The starting design was a 63-residue minibinder modelled against a TNase-like domain-containing protein from Gammaproteobacteria, which it met with its first two helices and the loop between them.

Target sequence: MQRYLFAALLITTMPGSAEVITCRVIGIADGNAFSCRTAEGQRLRVRMAEIDAPDLKQPYGSQARQTLSSHVFGKDVFLTIKGRDDQGRTLARVRAGDVDVNSDMVRTGTAWAYRGQLNDRTLLDLEAVAREFKRGIWSLHKSEQQPPWEWRKQTRSAAR

Starting binder sequence: MTQEELQAVQEAMYDLDIDVFDYDPEEVLEGVKYILNGDTPPPKVDLTPENLAIYRKLAELLR

This is the structural model for those sequences.
Amino acid sequence: MQRYLFAALLITTMPGSAEVITCRVIGIADGNAFSCRTAEGQRLRVRMAEIDAPDLKQPYGSQARQTLSSHVFGKDVFLTIKGRDDQGRTLARVRAGDVDVNSDMVRTGTAWAYRGQLNDRTLLDLEAVAREFKRGIWSLHKSEQQPPWEWRKQTRSAAR
Amino acid sequence: MTQEELQAVQEAMYDLDIDVFDYDPEEVLEGVKYILNGDTPPPKVDLTPENLAIYRKLAELLR
């Protein structure tokens, strides 16, 4: 029994620290998602963790895609892996150079902080400031400021 | 391939409502070059009738 306690010390080297990978961005799907290729040639479909930008056909959706593209397209980015969804997409926090891309999208009013799986509460503060100064999404008419998760509920039954 | 070419094919894909998750932009660019040049090696991915139709439409936009 005591020998298993020494093996448990090796388990303590299994902290909640996130896996970080480097990936070259090759395509932008929308303001939430892009594809990239690892040095090994693996193509990853990446979903931006903890934020939600408008879908392509939603108001501000084209602008959100262009903003994400300006941060990441054609660059090597660092992905801090947060999980996977049922479709095999990699959920990640994304850094391009010195820029925390997930935070910058919220700060500029280009995305919501997504409250369903929120670990970084500073995103809520960034969204509040973006709303106060009417940045990006927050400069639109109120009817166009619908959260993407509500937009998807309305369009899912009619279009999909 | 260059970043400018990849950006141009991706912009054409958006204009035609072609999803960059469903179609790898690097592979699509290779297919478009095959159509435009005629003597380049075909892309590694499937040359299905559907993929060829997509490459032809994109080639027309990028010509």

From the binder's first helix, Gln3, Leu6 and Gln7 gathered around target Phe73, while Gln10 and Tyr14 hydrogen-bonded to the backbone of target Ile28. Binder Val20 and Phe21, in the loop, lay across the target's strands, and binder Asp24 and Glu26 formed salt bridges with target Arg37. All structures, and all verdicts on whether binding rose, fell or held, came from computation rather than measurement. Each step modified the best binder so far, termed the parent.

The first step, Asp24Tyr, was predicted to destabilize the complex greatly. The loop aspartate had paired with target Arg37 and rested against target Arg43. The variant could not be placed reliably, perhaps because a bulky neutral ring cannot replace a carboxylate between two arginines.

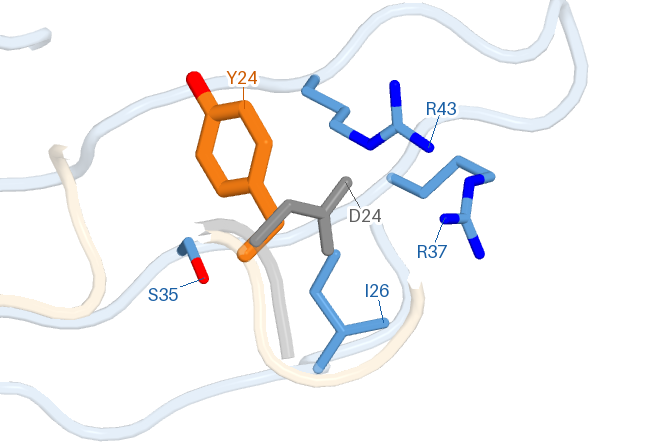
Asp24Tyr near target Arg37 and Arg43, with the old side chain gray, the new one orange and target residues blue. Dashes in these pictures mark polar contacts in a single prediction; the text counts only contacts that most of the models share.

With Phe21Trp, predicted affinity increased greatly, and this variant became the parent. The loop residue kept its backbone hydrogen bond to target Arg43 and its contacts with target Ala29, Ala33 and Arg45, while exchanging target Phe34 and Ser35 for Val46, Arg89 and Arg160. The larger indole probably covered this surface of alanines and arginines more fully. Binder Asp19 also gained a salt bridge to target Arg160.

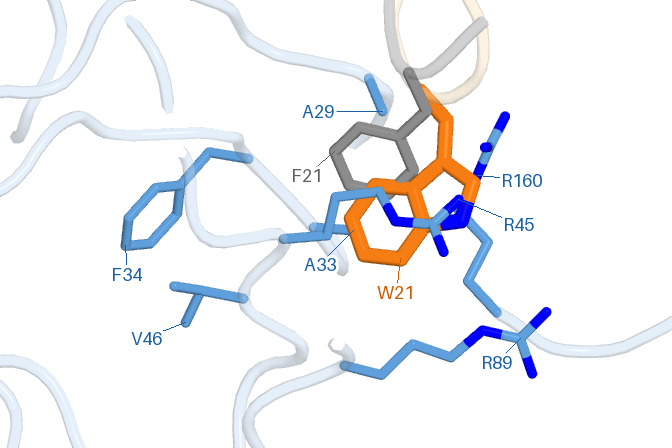
Phe21Trp among target Ala29, Ala33, Arg45, Arg89 and Arg160.

Glu26Gln made the modelled interaction much weaker. In the parent, this second-helix glutamate formed salt bridges with target Arg24 and Arg37. Glutamine still lay against target Ile26 but offered only a hydrogen bond to Arg37 in their place, and the binder loop's packing shifted. Since the two side chains are similar in size, the missing charge was the likely cause.

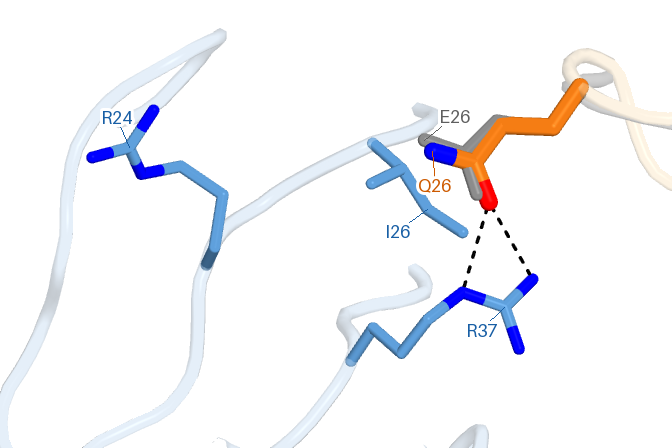
Glu26Gln beside target Arg24, Ile26 and Arg37.

Gln7Glu+Tyr23Phe+Glu26Met sharply decreased predicted affinity and yielded no dependable binding arrangement. Methionine could not have kept the salt bridges of binder Glu26, which echoed the preceding step, although the effects of the three substitutions could not be separated.

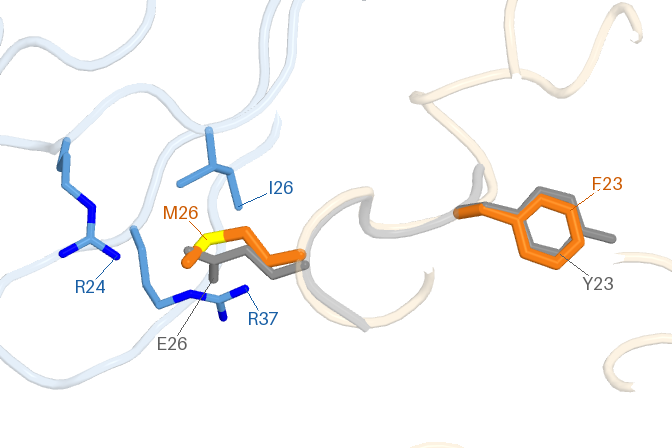
Glu26Met and Tyr23Phe laid onto the parent's pose, with target Arg24, Ile26 and Arg37.

Asp17Glu left predicted affinity essentially unchanged, and the parent was retained. Either acid formed a salt bridge from the binder loop to target Lys57, whose flexible side chain presumably accommodated the extra methylene.

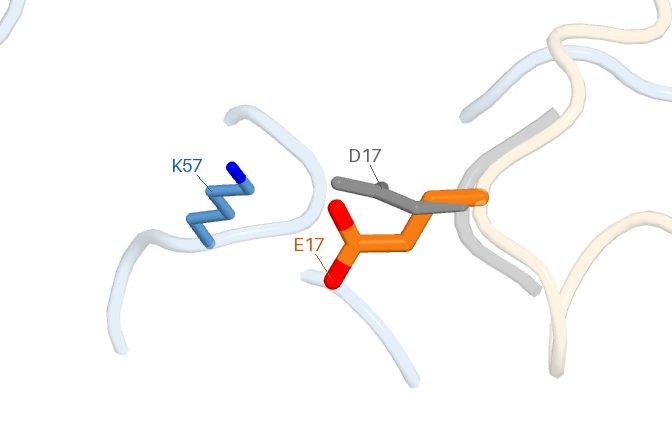
Asp17Glu opposite target Lys57.

Gln7Arg+Gln10Arg+Asp17Glu was predicted to be strongly destabilizing, and the binder's position became uncertain. Because Asp17Glu alone had been neutral, suspicion fell on the arginines in the first helix. One replaced a glutamine lying on target Phe73, the other a glutamine bonded to the backbone of target Ile26 and Ile28.

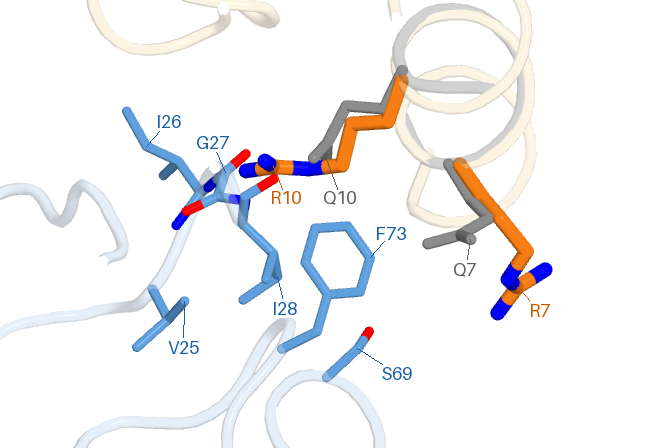
Gln10Arg and Gln7Arg laid onto the parent's pose, near target Ile26, Ile28 and Phe73.

After Gln10Val, the modelled interaction was far weaker, with no trustworthy placement. Valine has no side-chain donor or acceptor, so it could not reproduce the glutamine's hydrogen bonds to target Ile26 and Ile28. Those bonds appeared to anchor the first helix to the target strand.

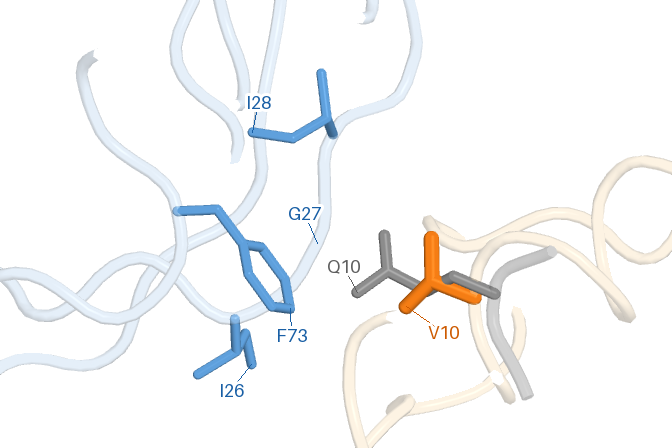
Gln10Val facing target Ile26, Gly27, Ile28 and Phe73.

Leu6Lys brought a large decrease in predicted affinity. Leucine had spanned target Ile26 and Phe73, whereas lysine kept only the latter contact and put a positive charge near target Arg24. Binder Gln10 and Tyr14 each lost a hydrogen bond to the target backbone, suggesting that a charge on this hydrophobic patch disturbed the seating of the helix.

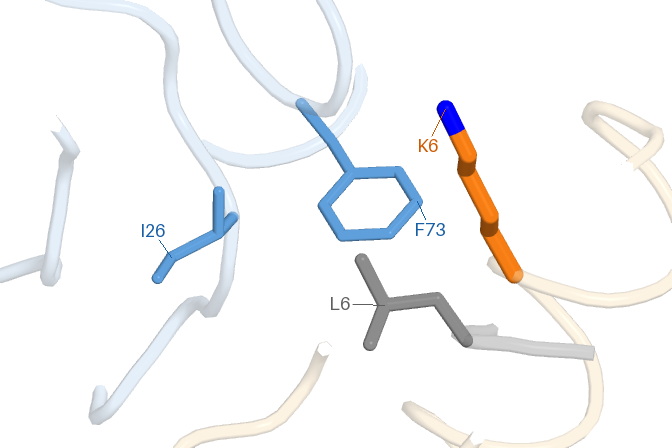
Leu6Lys beside target Ile26 and Phe73.

Gln10Asn was predicted to stabilize the complex and joined Trp21 in the new parent. The shorter amide preserved the bonds to the backbone of target Ile26 and Ile28 and also touched target Phe73, possibly by drawing the helix closer. Binder Tyr14 now met target Leu56, binder Pro25 met target Ile26, and binder Asp24 paired with target Arg43. These gains apparently outweighed the loss of the hydrogen bond from binder Tyr14 and the salt bridges of binder Asp17 and Asp19.

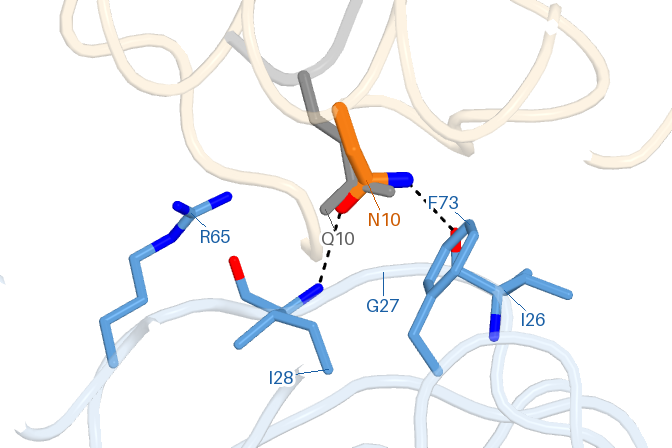
Gln10Asn facing target Ile26, Gly27, Ile28 and Phe73.

Gln7Arg on its own made no appreciable difference to the modelled interaction and was not kept. Arginine lay against target Phe73 as glutamine had, probably through its aliphatic stem. This pointed to Gln10Arg as the trouble in the earlier combination, though the parent had since changed.

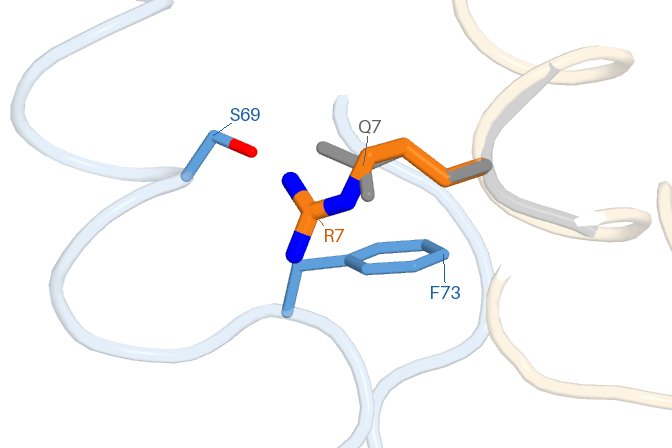
Gln7Arg near target Ser69 and Phe73.

With Pro25Val, predicted affinity fell steeply. Proline, at the start of the second helix, had rested on target Ile26. Valine kept that contact, added a backbone hydrogen bond there and reached target Phe73. However, binder Leu6 lost its packing and Asn10 its hydrogen bond with target Ile26, and binder Gln7 left target Phe73, so the local gain seemed to come at the cost of displacing the first helix.

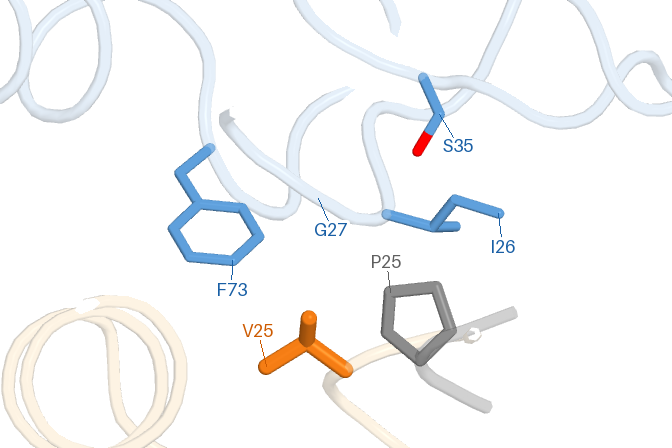
Pro25Val with target Ile26, Gly27, Ser35 and Phe73.

Gln3Lys preserved predicted affinity, and the parent stood. Both side chains lay against target Phe73 and Gly74, so this spot near the binder's N-terminus appeared able to accept a positive charge.

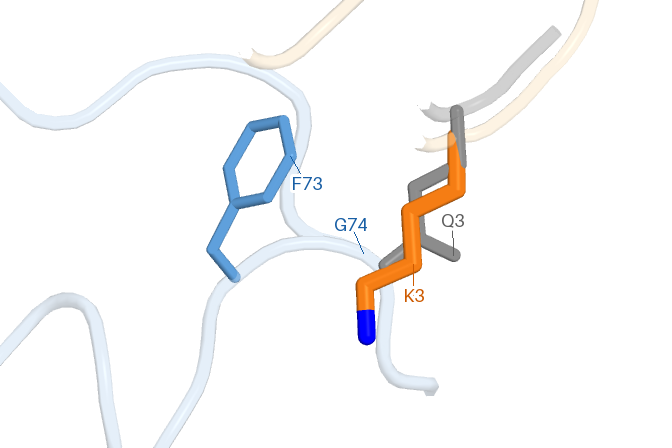
Gln3Lys beside target Phe73 and Gly74.

Tyr14Lys left the modelled interaction about as strong as before and was not adopted. Lysine maintained the first helix's contacts with target Leu56 and Arg65, despite bringing like charges together. The aromatic ring therefore seemed dispensable in this parent.

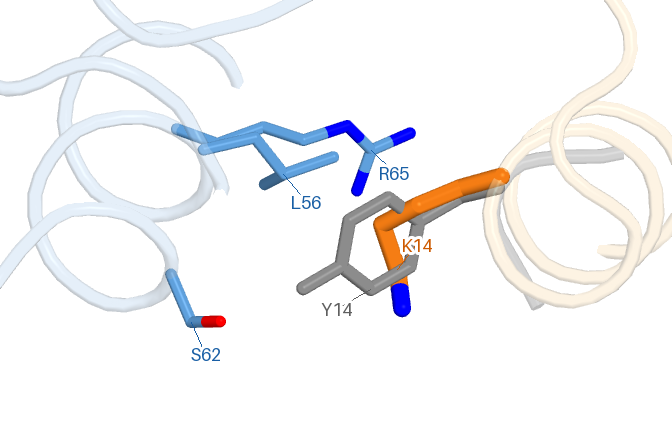
Tyr14Lys near target Leu56, Ser62 and Arg65.

Leu6Ile+Tyr14Trp+Trp21Tyr was predicted to destabilize the complex severely, and no reliable structure emerged. It reshaped the binder's contact with target Ile26 and Phe73, enlarged the ring beside target Leu56, and shrank the one that in this parent lay along target Arg43, Leu44 and Arg45. Any of these could have contributed.

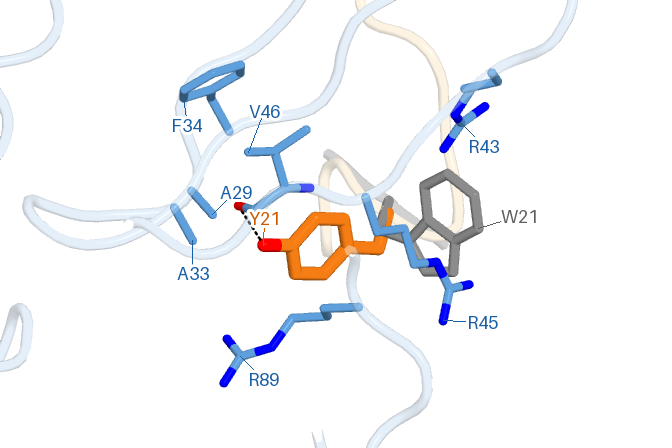
Trp21Tyr among target Ala29, Ala33, Arg43, Arg45 and Arg89.

Gln3Asp had little effect on predicted affinity, leaving the parent in place. The shorter aspartate only grazed target Phe73 and Gly74, which suggested that the glutamine's packing there had been worth little.

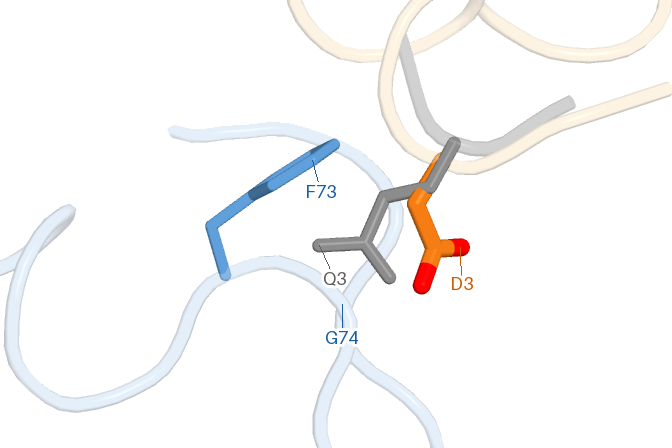
Gln3Asp beside target Phe73 and Gly74.

Under Trp21Phe+Asp24Glu+Pro25Asp, the modelled interaction became much weaker and its geometry unresolved. The variant undid the favorable tryptophan substitution, lengthened the acid paired with target Arg37 and Arg43, and put a charge where proline had met target Ile26. The share owed to each was unknown.

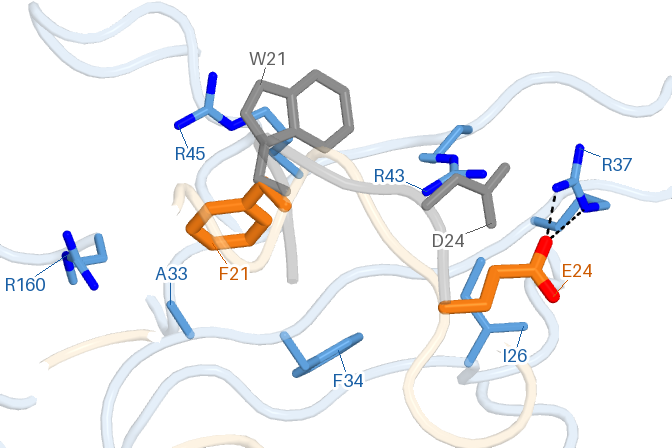
Trp21Phe and Asp24Glu with target Ala33, Arg37, Arg43 and Arg45.

Pro25Leu greatly decreased predicted affinity. No credible placement was found, so contacts could not explain the result. Since valine had also fared badly, proline's compact, rigid ring may have mattered more than added hydrophobic bulk against target Ile26.

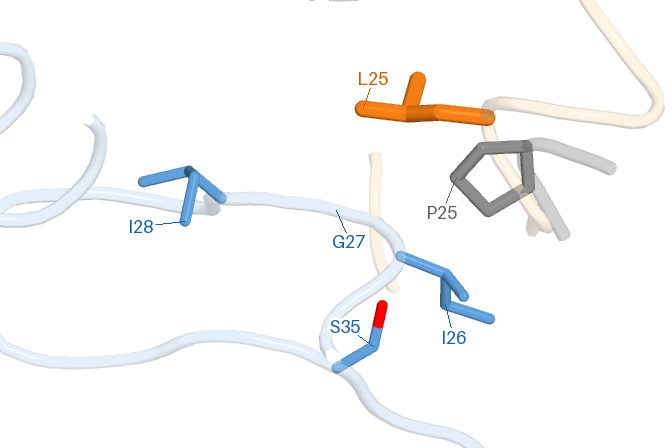
Pro25Leu near target Ile26, Gly27, Ile28 and Ser35.

Leu6Val+Asn10Arg+Glu11Arg was predicted to weaken the complex drastically and left the binder without a well-defined position. In the first helix, it shortened the leucine on target Ile26 and Phe73, removed the amide bonded to the target backbone, and reversed the charge paired with target Arg65. Each was a plausible liability, but none was isolated.

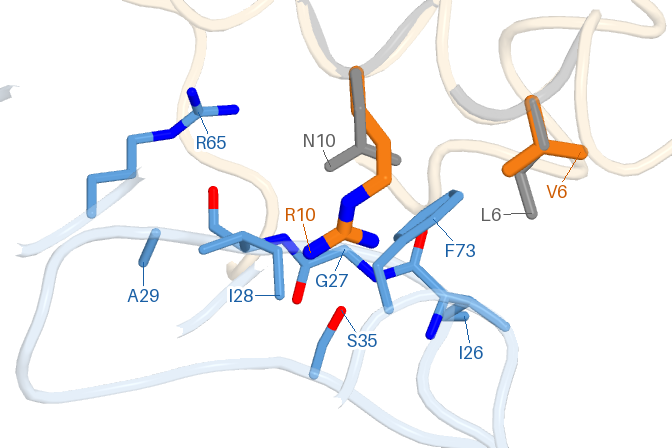
Asn10Arg and Leu6Val laid onto the parent's pose, near target Ile26, Ile28, Arg65 and Phe73.

Gln3Asn+Val20Ala+Tyr23Phe strengthened the modelled interaction and was carried forward. Binder Asn3 only brushed target Phe73 and Gly74, and Phe23 made marginal contact with target Arg43, where tyrosine had lacked a steady partner. Binder Ala20 stayed on target Gly27 but lost valine's contact with target Ala29 and its backbone bond to target Arg43. Meanwhile, binder Asp19 and Trp21 regained target Arg160, and binder Asp24 lost its salt bridge to target Arg43. The loop may have settled more favorably, but no single substitution could be credited.

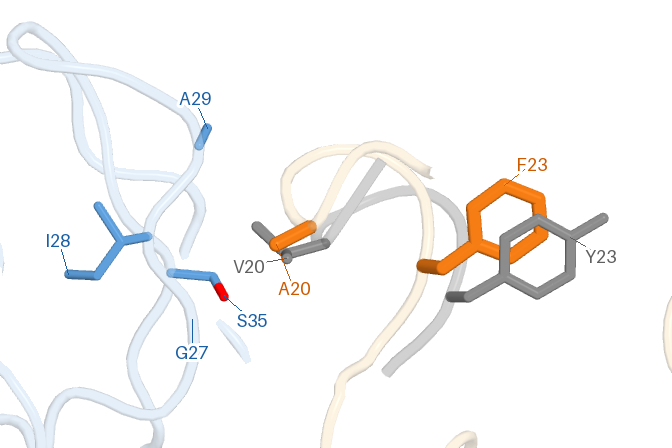
Val20Ala and Tyr23Phe with target Gly27, Ile28, Ala29 and Ser35.

The best design overall thus carried Gln3Asn+Gln10Asn+Val20Ala+Phe21Trp+Tyr23Phe. Its interface was modelled with confidence, and its predicted affinity was far above that of the starting design.

Final binder sequence: MTNEELQAVNEAMYDLDIDAWDFDPEEVLEGVKYILNGDTPPPKVDLTPENLAIYRKLAELLR

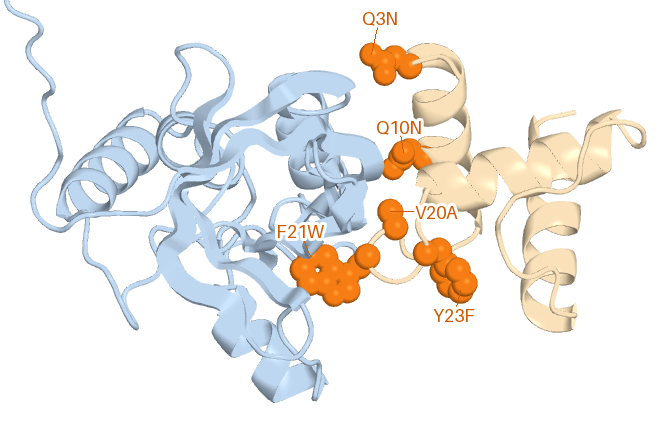
The final complex, with the target pale blue, the binder pale orange and side chains that differ from the start as orange spheres.

Taken together, the predictions favored a binder that gripped the target strand around Ile26 and Ile28 while complementing the neighboring arginines. In the first helix, this meant leucine at position 6 against target Ile26 and Phe73, and an amide at position 10, preferably asparagine, to bond with the target backbone. Further along the binder, they favored tryptophan at 21 over the alanine and arginine surface, proline at 25, and acids at 24 and 26 facing target Arg37. Binder Asn3, Ala20 and Phe23 were favored as a set, while positions 3, 7, 14 and 17 tolerated the single substitutions tried. The predictions argued against a positive charge at binder position 6, loss of the amide at 10, a bulkier aliphatic residue at 25, and removal of either acid flanking that proline.